# Minibinder design notes: 2-amino-4-hydroxy-6-hydroxymethyldihydropteridine diphosphokinase (Bacillota)

Target: 2-amino-4-hydroxy-6-hydroxymethyldihydropteridine diphosphokinase, from Bacillota.

Target sequence: MNKVYLSLGSNLGDREENLKKAVYELSRWEGITLKKLSPIYETKPVGYLDQGMFLNIAAEVETDIEPYDFLKVINEIEKKLKRERIIRWGPRTIDIDILLYGNISLSSEILTIPHPRMWERAFVLIPLNDINPAIKKGDVYISDLIEKLPDKEGVTRYKKDWYKEV

Starting design, a 68-residue minibinder: GEEERREFFRILAENKAVRRRLLKAGEFDEELYDEMVRLYQKLQILMRKDPEFKKIYNEEGEKFEAEQ

Backbone model:
Amino acid sequence: MNKVYLSLGSNLGDREENLKKAVYELSRWEGITLKKLSPIYETKPVGYLDQGMFLNIAAEVETDIEPYDFLKVINEIEKKLKRERIIRWGPRTIDIDILLYGNISLSSEILTIPHPRMWERAFVLIPLNDINPAIKKGDVYISDLIEKLPDKEGVTRYKKDWYKEV
Amino acid sequence: GEEERREFFRILAENKAVRRRLLKAGEFDEELYDEMVRLYQKLQILMRKDPEFKKIYNEEGEKFEAEQ
């Protein structure tokens, strides 16, 4: 069993519901156990002028699914949720990124672990710090990285205790 | 105005056409889905300017769902 850290985001439709559905799909997937969820944070989009604000979370799961197969699971969950909104009026966005997979280092065309851009993104590190403040880049705690990030000012707490398993 | 109204209906028709193509596709076409999202975002800009566009959008959505 490996600890896997994920970043989830949504900026279109019922953003909170999109996150709830994604977490539900993860939690019910055979071979995946949901361990921890951060509060929801709201952030300004990077690089796009007309996009709405993102809701972002971090999640910790445990799995024995190999990294490339786990990526396929993530892609299938995203496709399932998007497909629901072809008939249902009003599309949704949902992005699920793999941040860390146990202690492995992996770099390929389709998958890089640790995620190459996680260390410079406040919308990733702030929720991640809530669920595992012991994570480091080298010898530097992510709380120290966050303090130096200029984009941290654009990340605000949106909702605590937002997810309840049935 | 008239120009924005014409633009709204043009984009709405294109958005519906893209949705129908997605429904007819044998597999999920993510590029086409992204186009549907892009067209929707353009509609949102217009709907923020005029609540009547939002009302029309919702009415057309109910019709689209009922046809499926």

The structures and binding outcomes described here are all computed, not measured, and only experiments could confirm them.

1. Candidate 1 carries one mutation on the starting design, Q44→E in binder helix 2. It is predicted to be neutral, and the starting design stays the parent. Q44 sits at the rim of the interface, only just within reach of the target's L12, and E44 is placed the same way. The added negative charge probably matters little because the side chain has so little to do with the target.

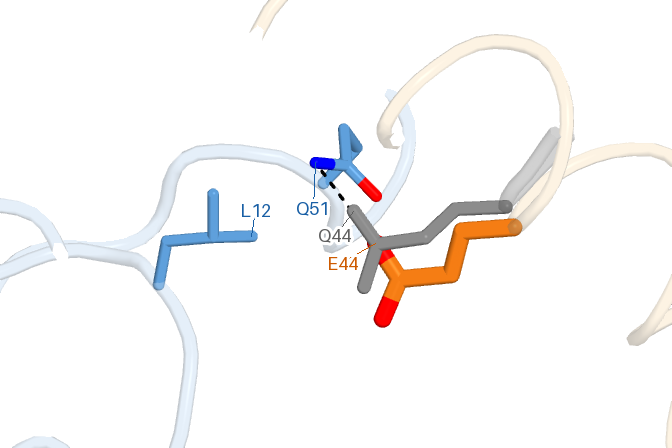
Binder mutation Q44→E, with the old side chain in gray, the new one in orange and target residues L12 and Q51 in blue. The close-ups each come from a single predicted structure, whose polar contacts are dashed; the text follows the consensus of the predictions, so the two can differ.

2. Candidate 2 combines L22→S in binder helix 1 with Y33→R in helix 2. It is computed to be strongly unfavorable, so the parent is kept. In the parent, L22 rests against the target's I86, while Y33 covers K82 and I86 and its side chain hydrogen-bonds to the backbone of R92. The model finds no reliable way to dock the double mutant. Serine is small and polar where leucine was greasy, and arginine brings positive charge close to K82; either could plausibly hurt, and this pair cannot separate them.

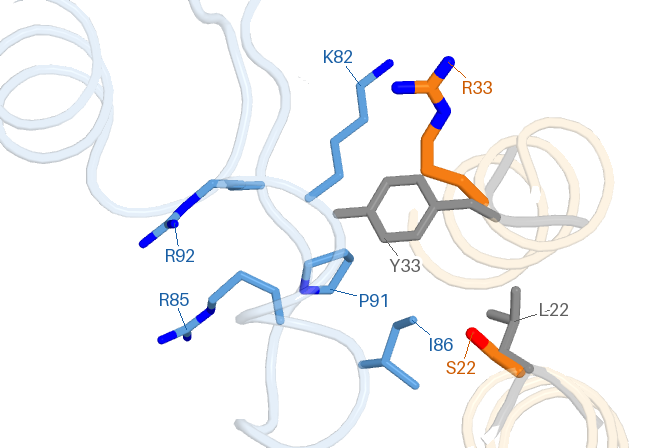
Binder mutations L22→S and Y33→R laid onto the parent's pose, near target residues K82, R85, I86, P91 and R92.

3. Candidate 3 has a single mutation, N15→Y, in binder helix 1. It is a better predicted binder and becomes the parent. N15 only grazes the target's W89, whereas Y15 lies against it. The binder's E60 also moves onto W89, while its L12 and K16 let go of W89 and V37 lets go of P91. The likely reason for the gain is that a large aromatic ring offers W89 more surface than a short polar side chain.

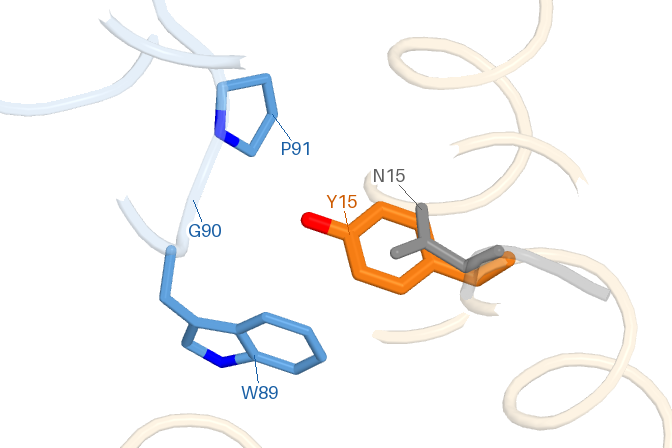
Binder mutation N15→Y beside target residues W89, G90 and P91.

4. Candidate 4 makes four mutations at once: R19→F in binder helix 1, V37→A and Y40→F in helix 2, and Y57→F in helix 3. It is expected to be a much weaker binder, and the parent does not change. In the parent, R19 hydrogen-bonds through its side chain to the backbone of the target's R85, I86 and R88 and covers W89. V37 touches the target's L12, Y40 touches L12 and P91, and Y57 holds W89 by contact and hydrogen bonds. The model cannot place the variant dependably, so there are no new contacts to compare. The set removes polar groups and trims a greasy side chain, but which change does the damage is not shown.

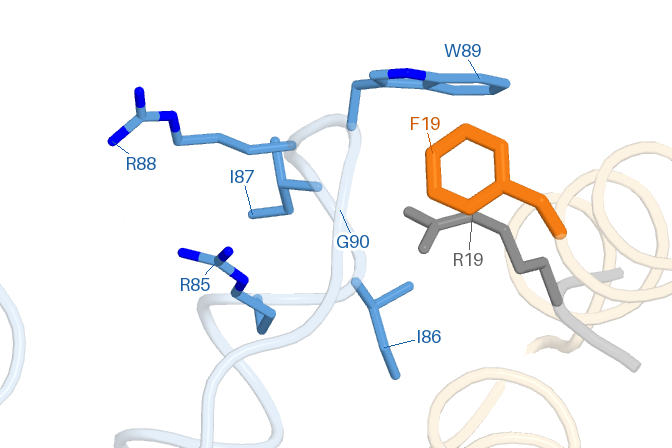
Binder mutation R19→F near target residues R85, I86, I87, R88, W89 and G90.

5. Candidate 5 pairs M36→W in binder helix 2 with E60→G in helix 3. The pair is predicted to improve binding, and this candidate is the new parent. M36 scarcely meets the target's R85 and P91, while W36 spreads over R85, I86, G90 and P91. G60 gives up most of E60's contact with W89. Elsewhere, Y15 gains a side-chain hydrogen bond to the backbone of G90, and R19 loses its bond to the backbone of R85. Tryptophan's broad surface is a plausible source of the gain, though the two mutations are not yet separated.

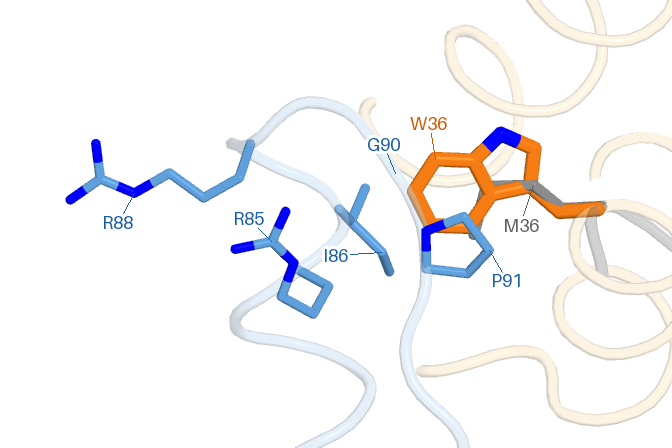
Binder mutation M36→W near target residues R85, I86, R88, G90 and P91.

6. Candidate 6 tests Y57→F alone, in binder helix 3. It is predicted to be neutral, and the parent stands. Y57 lies against the target's W89 and hydrogen-bonds to it through its own backbone. F57 keeps both, which fits the flat result: the ring remains, and a backbone bond does not need the tyrosine hydroxyl.

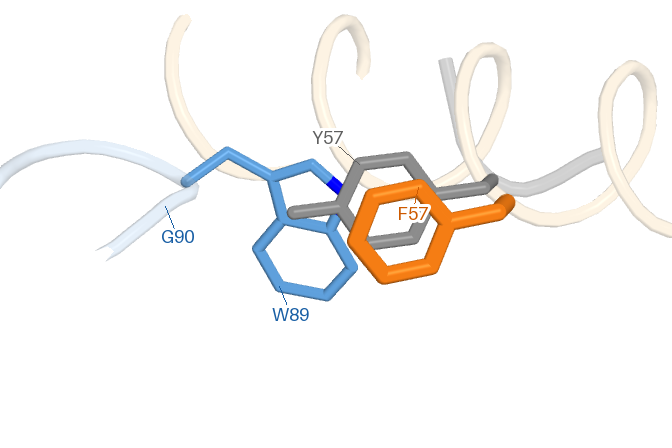
Binder mutation Y57→F beside target residues W89 and G90.

7. Candidate 7 changes W36→L, in binder helix 2. It is a poorer predicted binder, so W36 stays in the parent. L36 loses the cover over the target's R85, I86 and G90 and keeps only a light touch on P91. R19 gains a side-chain hydrogen bond to the backbone of I87, evidently not enough to compensate. Leucine is probably too small to span the surface that tryptophan reaches.

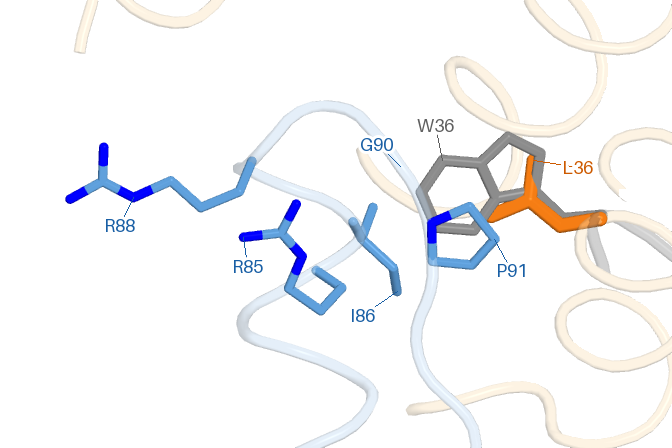
Binder mutation W36→L near target residues R85, I86, R88, G90 and P91.

8. Candidate 8 brings together Y15→S in binder helix 1, Q41→G in helix 2, and G60→E and E65→D in helix 3. Taken together they are predicted to be neutral, and the parent is unchanged. S15 loses Y15's contacts with the target's W89 and P91 and its hydrogen bond to the backbone of G90. G41 and D65 give up marginal contacts. In return, E60 and the binder's L12 settle on W89, which may offset the loss.

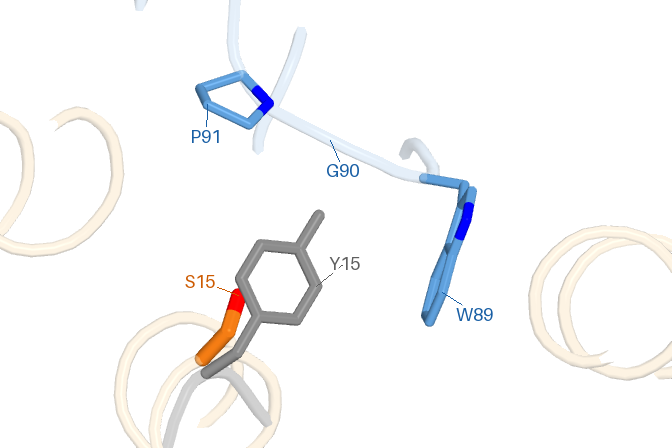
Binder mutation Y15→S beside target residues W89, G90 and P91.

9. Candidate 9 swaps K55→R in binder helix 3. The mutation is expected to make no real difference, and the parent remains. Neither side chain has a lasting contact with the target, and both are positively charged, so little would be expected to change.

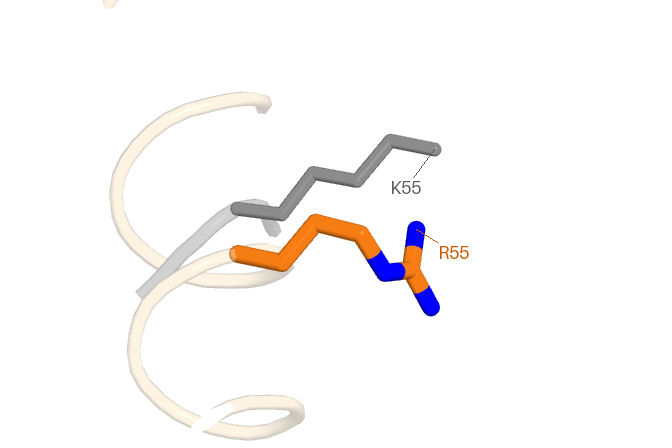
Binder mutation K55→R, with no target residue close enough to be drawn.

10. Candidate 10 joins W36→L in binder helix 2 to G61→I in helix 3. It is predicted to impair binding severely, and the parent is retained. L36 again loses most of tryptophan's contact, and I61 only grazes the target's I87. Y15 and K16 come away from W89, although E65 gains a salt bridge with R88. W36→L alone cost less, so the bulkier residue at 61 may add to the harm.

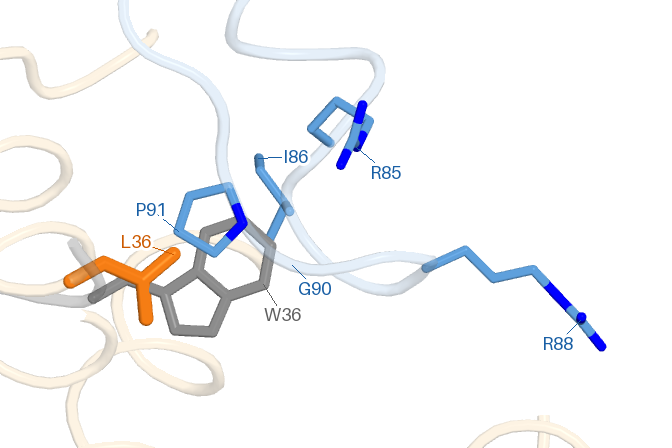
Binder mutation W36→L near target residues R85, I86, R88, G90 and P91.

11. Candidate 11 holds four mutations: K16→E and R19→A in binder helix 1, Q41→L in helix 2 and N58→D in helix 3. The set is predicted to be beneficial, and it becomes the parent. E16 stays against the target's W89. A19 gives up R19's contact with W89 and its hydrogen bonds to the backbone of I86 and R88. L41 remains marginal and D58 is clear of the target. Meanwhile W36 reaches W89, Y57 gains a side-chain hydrogen bond to the W89 backbone, and E65 forms a salt bridge with R88. Less positive charge facing an arginine- and lysine-rich surface may help, but no single mutation is isolated.

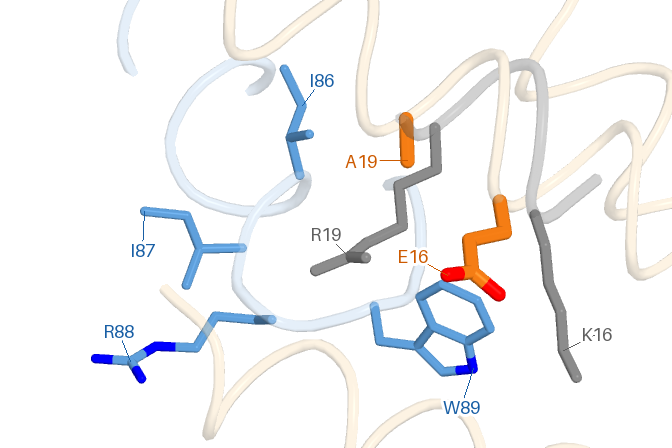
Binder mutations K16→E and R19→A near target residues I86, I87, R88 and W89.

12. Candidate 12 has Y15→Q and L23→F, both in binder helix 1. It is computed to be highly unfavorable, and the parent is kept. Y15 lies on the target's W89 and P91, and L23 on I86 and I87; with both replaced, no docked arrangement can be trusted. Since losing Y15 was tolerated within candidate 8, though on an earlier parent, the larger ring at 23 is a reasonable suspect, not a proven one.

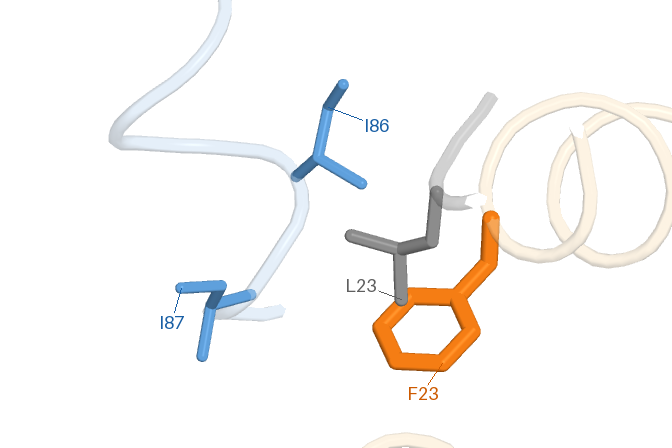
Binder mutation L23→F beside target residues I86 and I87.

13. Candidate 13 changes only Y33→L, in binder helix 2. It is expected to be a far weaker binder, and the parent holds. Y33 covers the target's K82, I86 and P91, and its side chain hydrogen-bonds to the backbone of R92. Leucine is greasy but cannot make that hydrogen bond, a likely part of the loss. The variant has no dependable predicted pose.

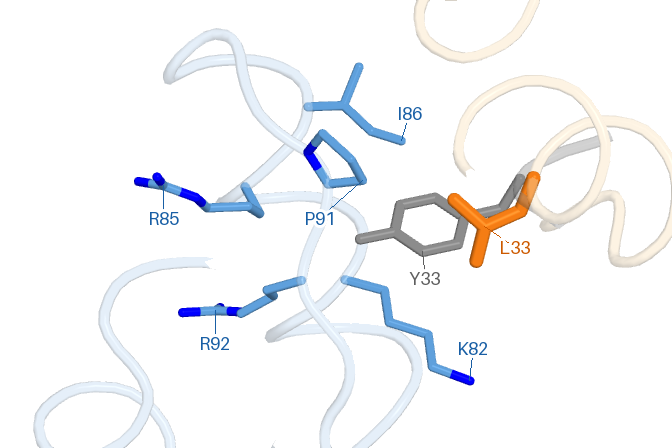
Binder mutation Y33→L near target residues K82, R85, I86, P91 and R92.

14. Candidate 14 combines W36→M and I45→E, both in binder helix 2. It is predicted to be strongly deleterious, and the parent stays in place. M36 keeps only a faint contact with the target's P91, and E45 puts a negative charge near the target's D50, where like charges should repel. Y57's side-chain hydrogen bond to W89 and E65's salt bridge with R88 also disappear. The two mutations' shares are not separated.

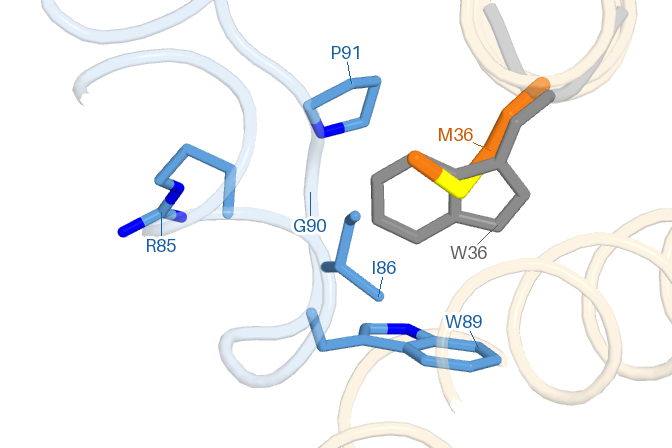
Binder mutation W36→M near target residues R85, I86, W89, G90 and P91.

15. Candidate 15 makes one mutation, F28→N, in the loop between binder helices 1 and 2. It is a much poorer predicted binder, leaving the parent as it was. F28 lies across the target's K79, K82 and R83. Asparagine is smaller and polar, so it probably cannot replace that cover, and the model no longer settles on a pose.

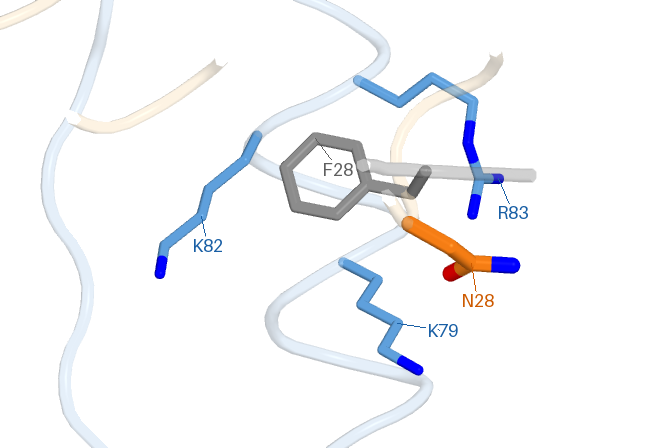
Binder mutation F28→N laid onto the parent's pose, near target residues K79, K82 and R83.

16. Candidate 16 carries W36→F in binder helix 2 with Y57→F, G61→M and E65→D in helix 3. Together they are predicted to impair binding badly, and the parent is not replaced. F36 keeps the target's I86 and P91 but loses R85, W89 and G90. F57 loses its contacts with W89, as do Y15 and E16. D65 still pairs with R88, so that salt bridge alone does not rescue the design. Phenylalanine's smaller ring may contribute, but the four mutations are not separated.

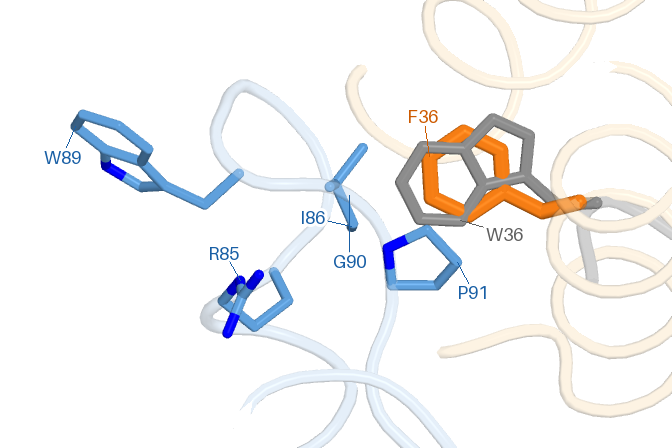
Binder mutation W36→F near target residues R85, I86, W89, G90 and P91.

The best design is candidate 11, which is predicted to be a far better binder than the starting design. It differs by N15→Y, K16→E, R19→A, M36→W, Q41→L, N58→D and E60→G.

Final design: GEEERREFFRILAEYEAVARRLLKAGEFDEELYDEWVRLYLKLQILMRKDPEFKKIYDEGGEKFEAEQ

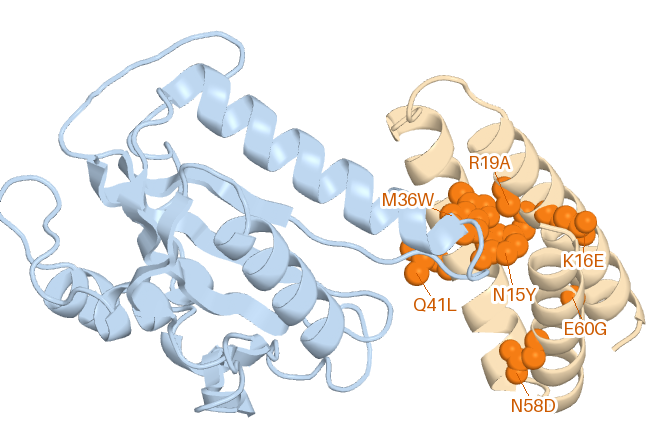
The whole final complex, with the target in pale blue, the binder in pale orange and the side chains that differ from the start as orange spheres.

What this target wants from a binder

The predictions favor broad, mostly aromatic cover over the target's stretch from R85 to R92, anchored at one end on K79, K82 and R83. Binder position 36 wants tryptophan: leucine alone is predicted to be worse, and methionine and phenylalanine appear only in groups that fare badly. Position 33 wants tyrosine, which joins a ring to a side-chain hydrogen bond, and position 28 wants phenylalanine over asparagine.

Position 15 gains from tyrosine over asparagine, yet a group containing serine there comes out neutral, so it looks helpful but not essential. Leucines at 22 and 23 suit the target's I86 and I87; both trials that alter them fail, though always with a second mutation. At 57 an aromatic ring seems to be enough, since phenylalanine alone is neutral.

Acidic side chains suit the basic surface: E65 can pair with the target's R88, and the group that removes positive charge at 16 and 19 is favored. Best avoided are small or polar replacements at 28 and 33, negative charge near the target's D50 and, more tentatively, bulk at 61. Positions 44 and 55 appear free to vary, at least for the similar residues tried.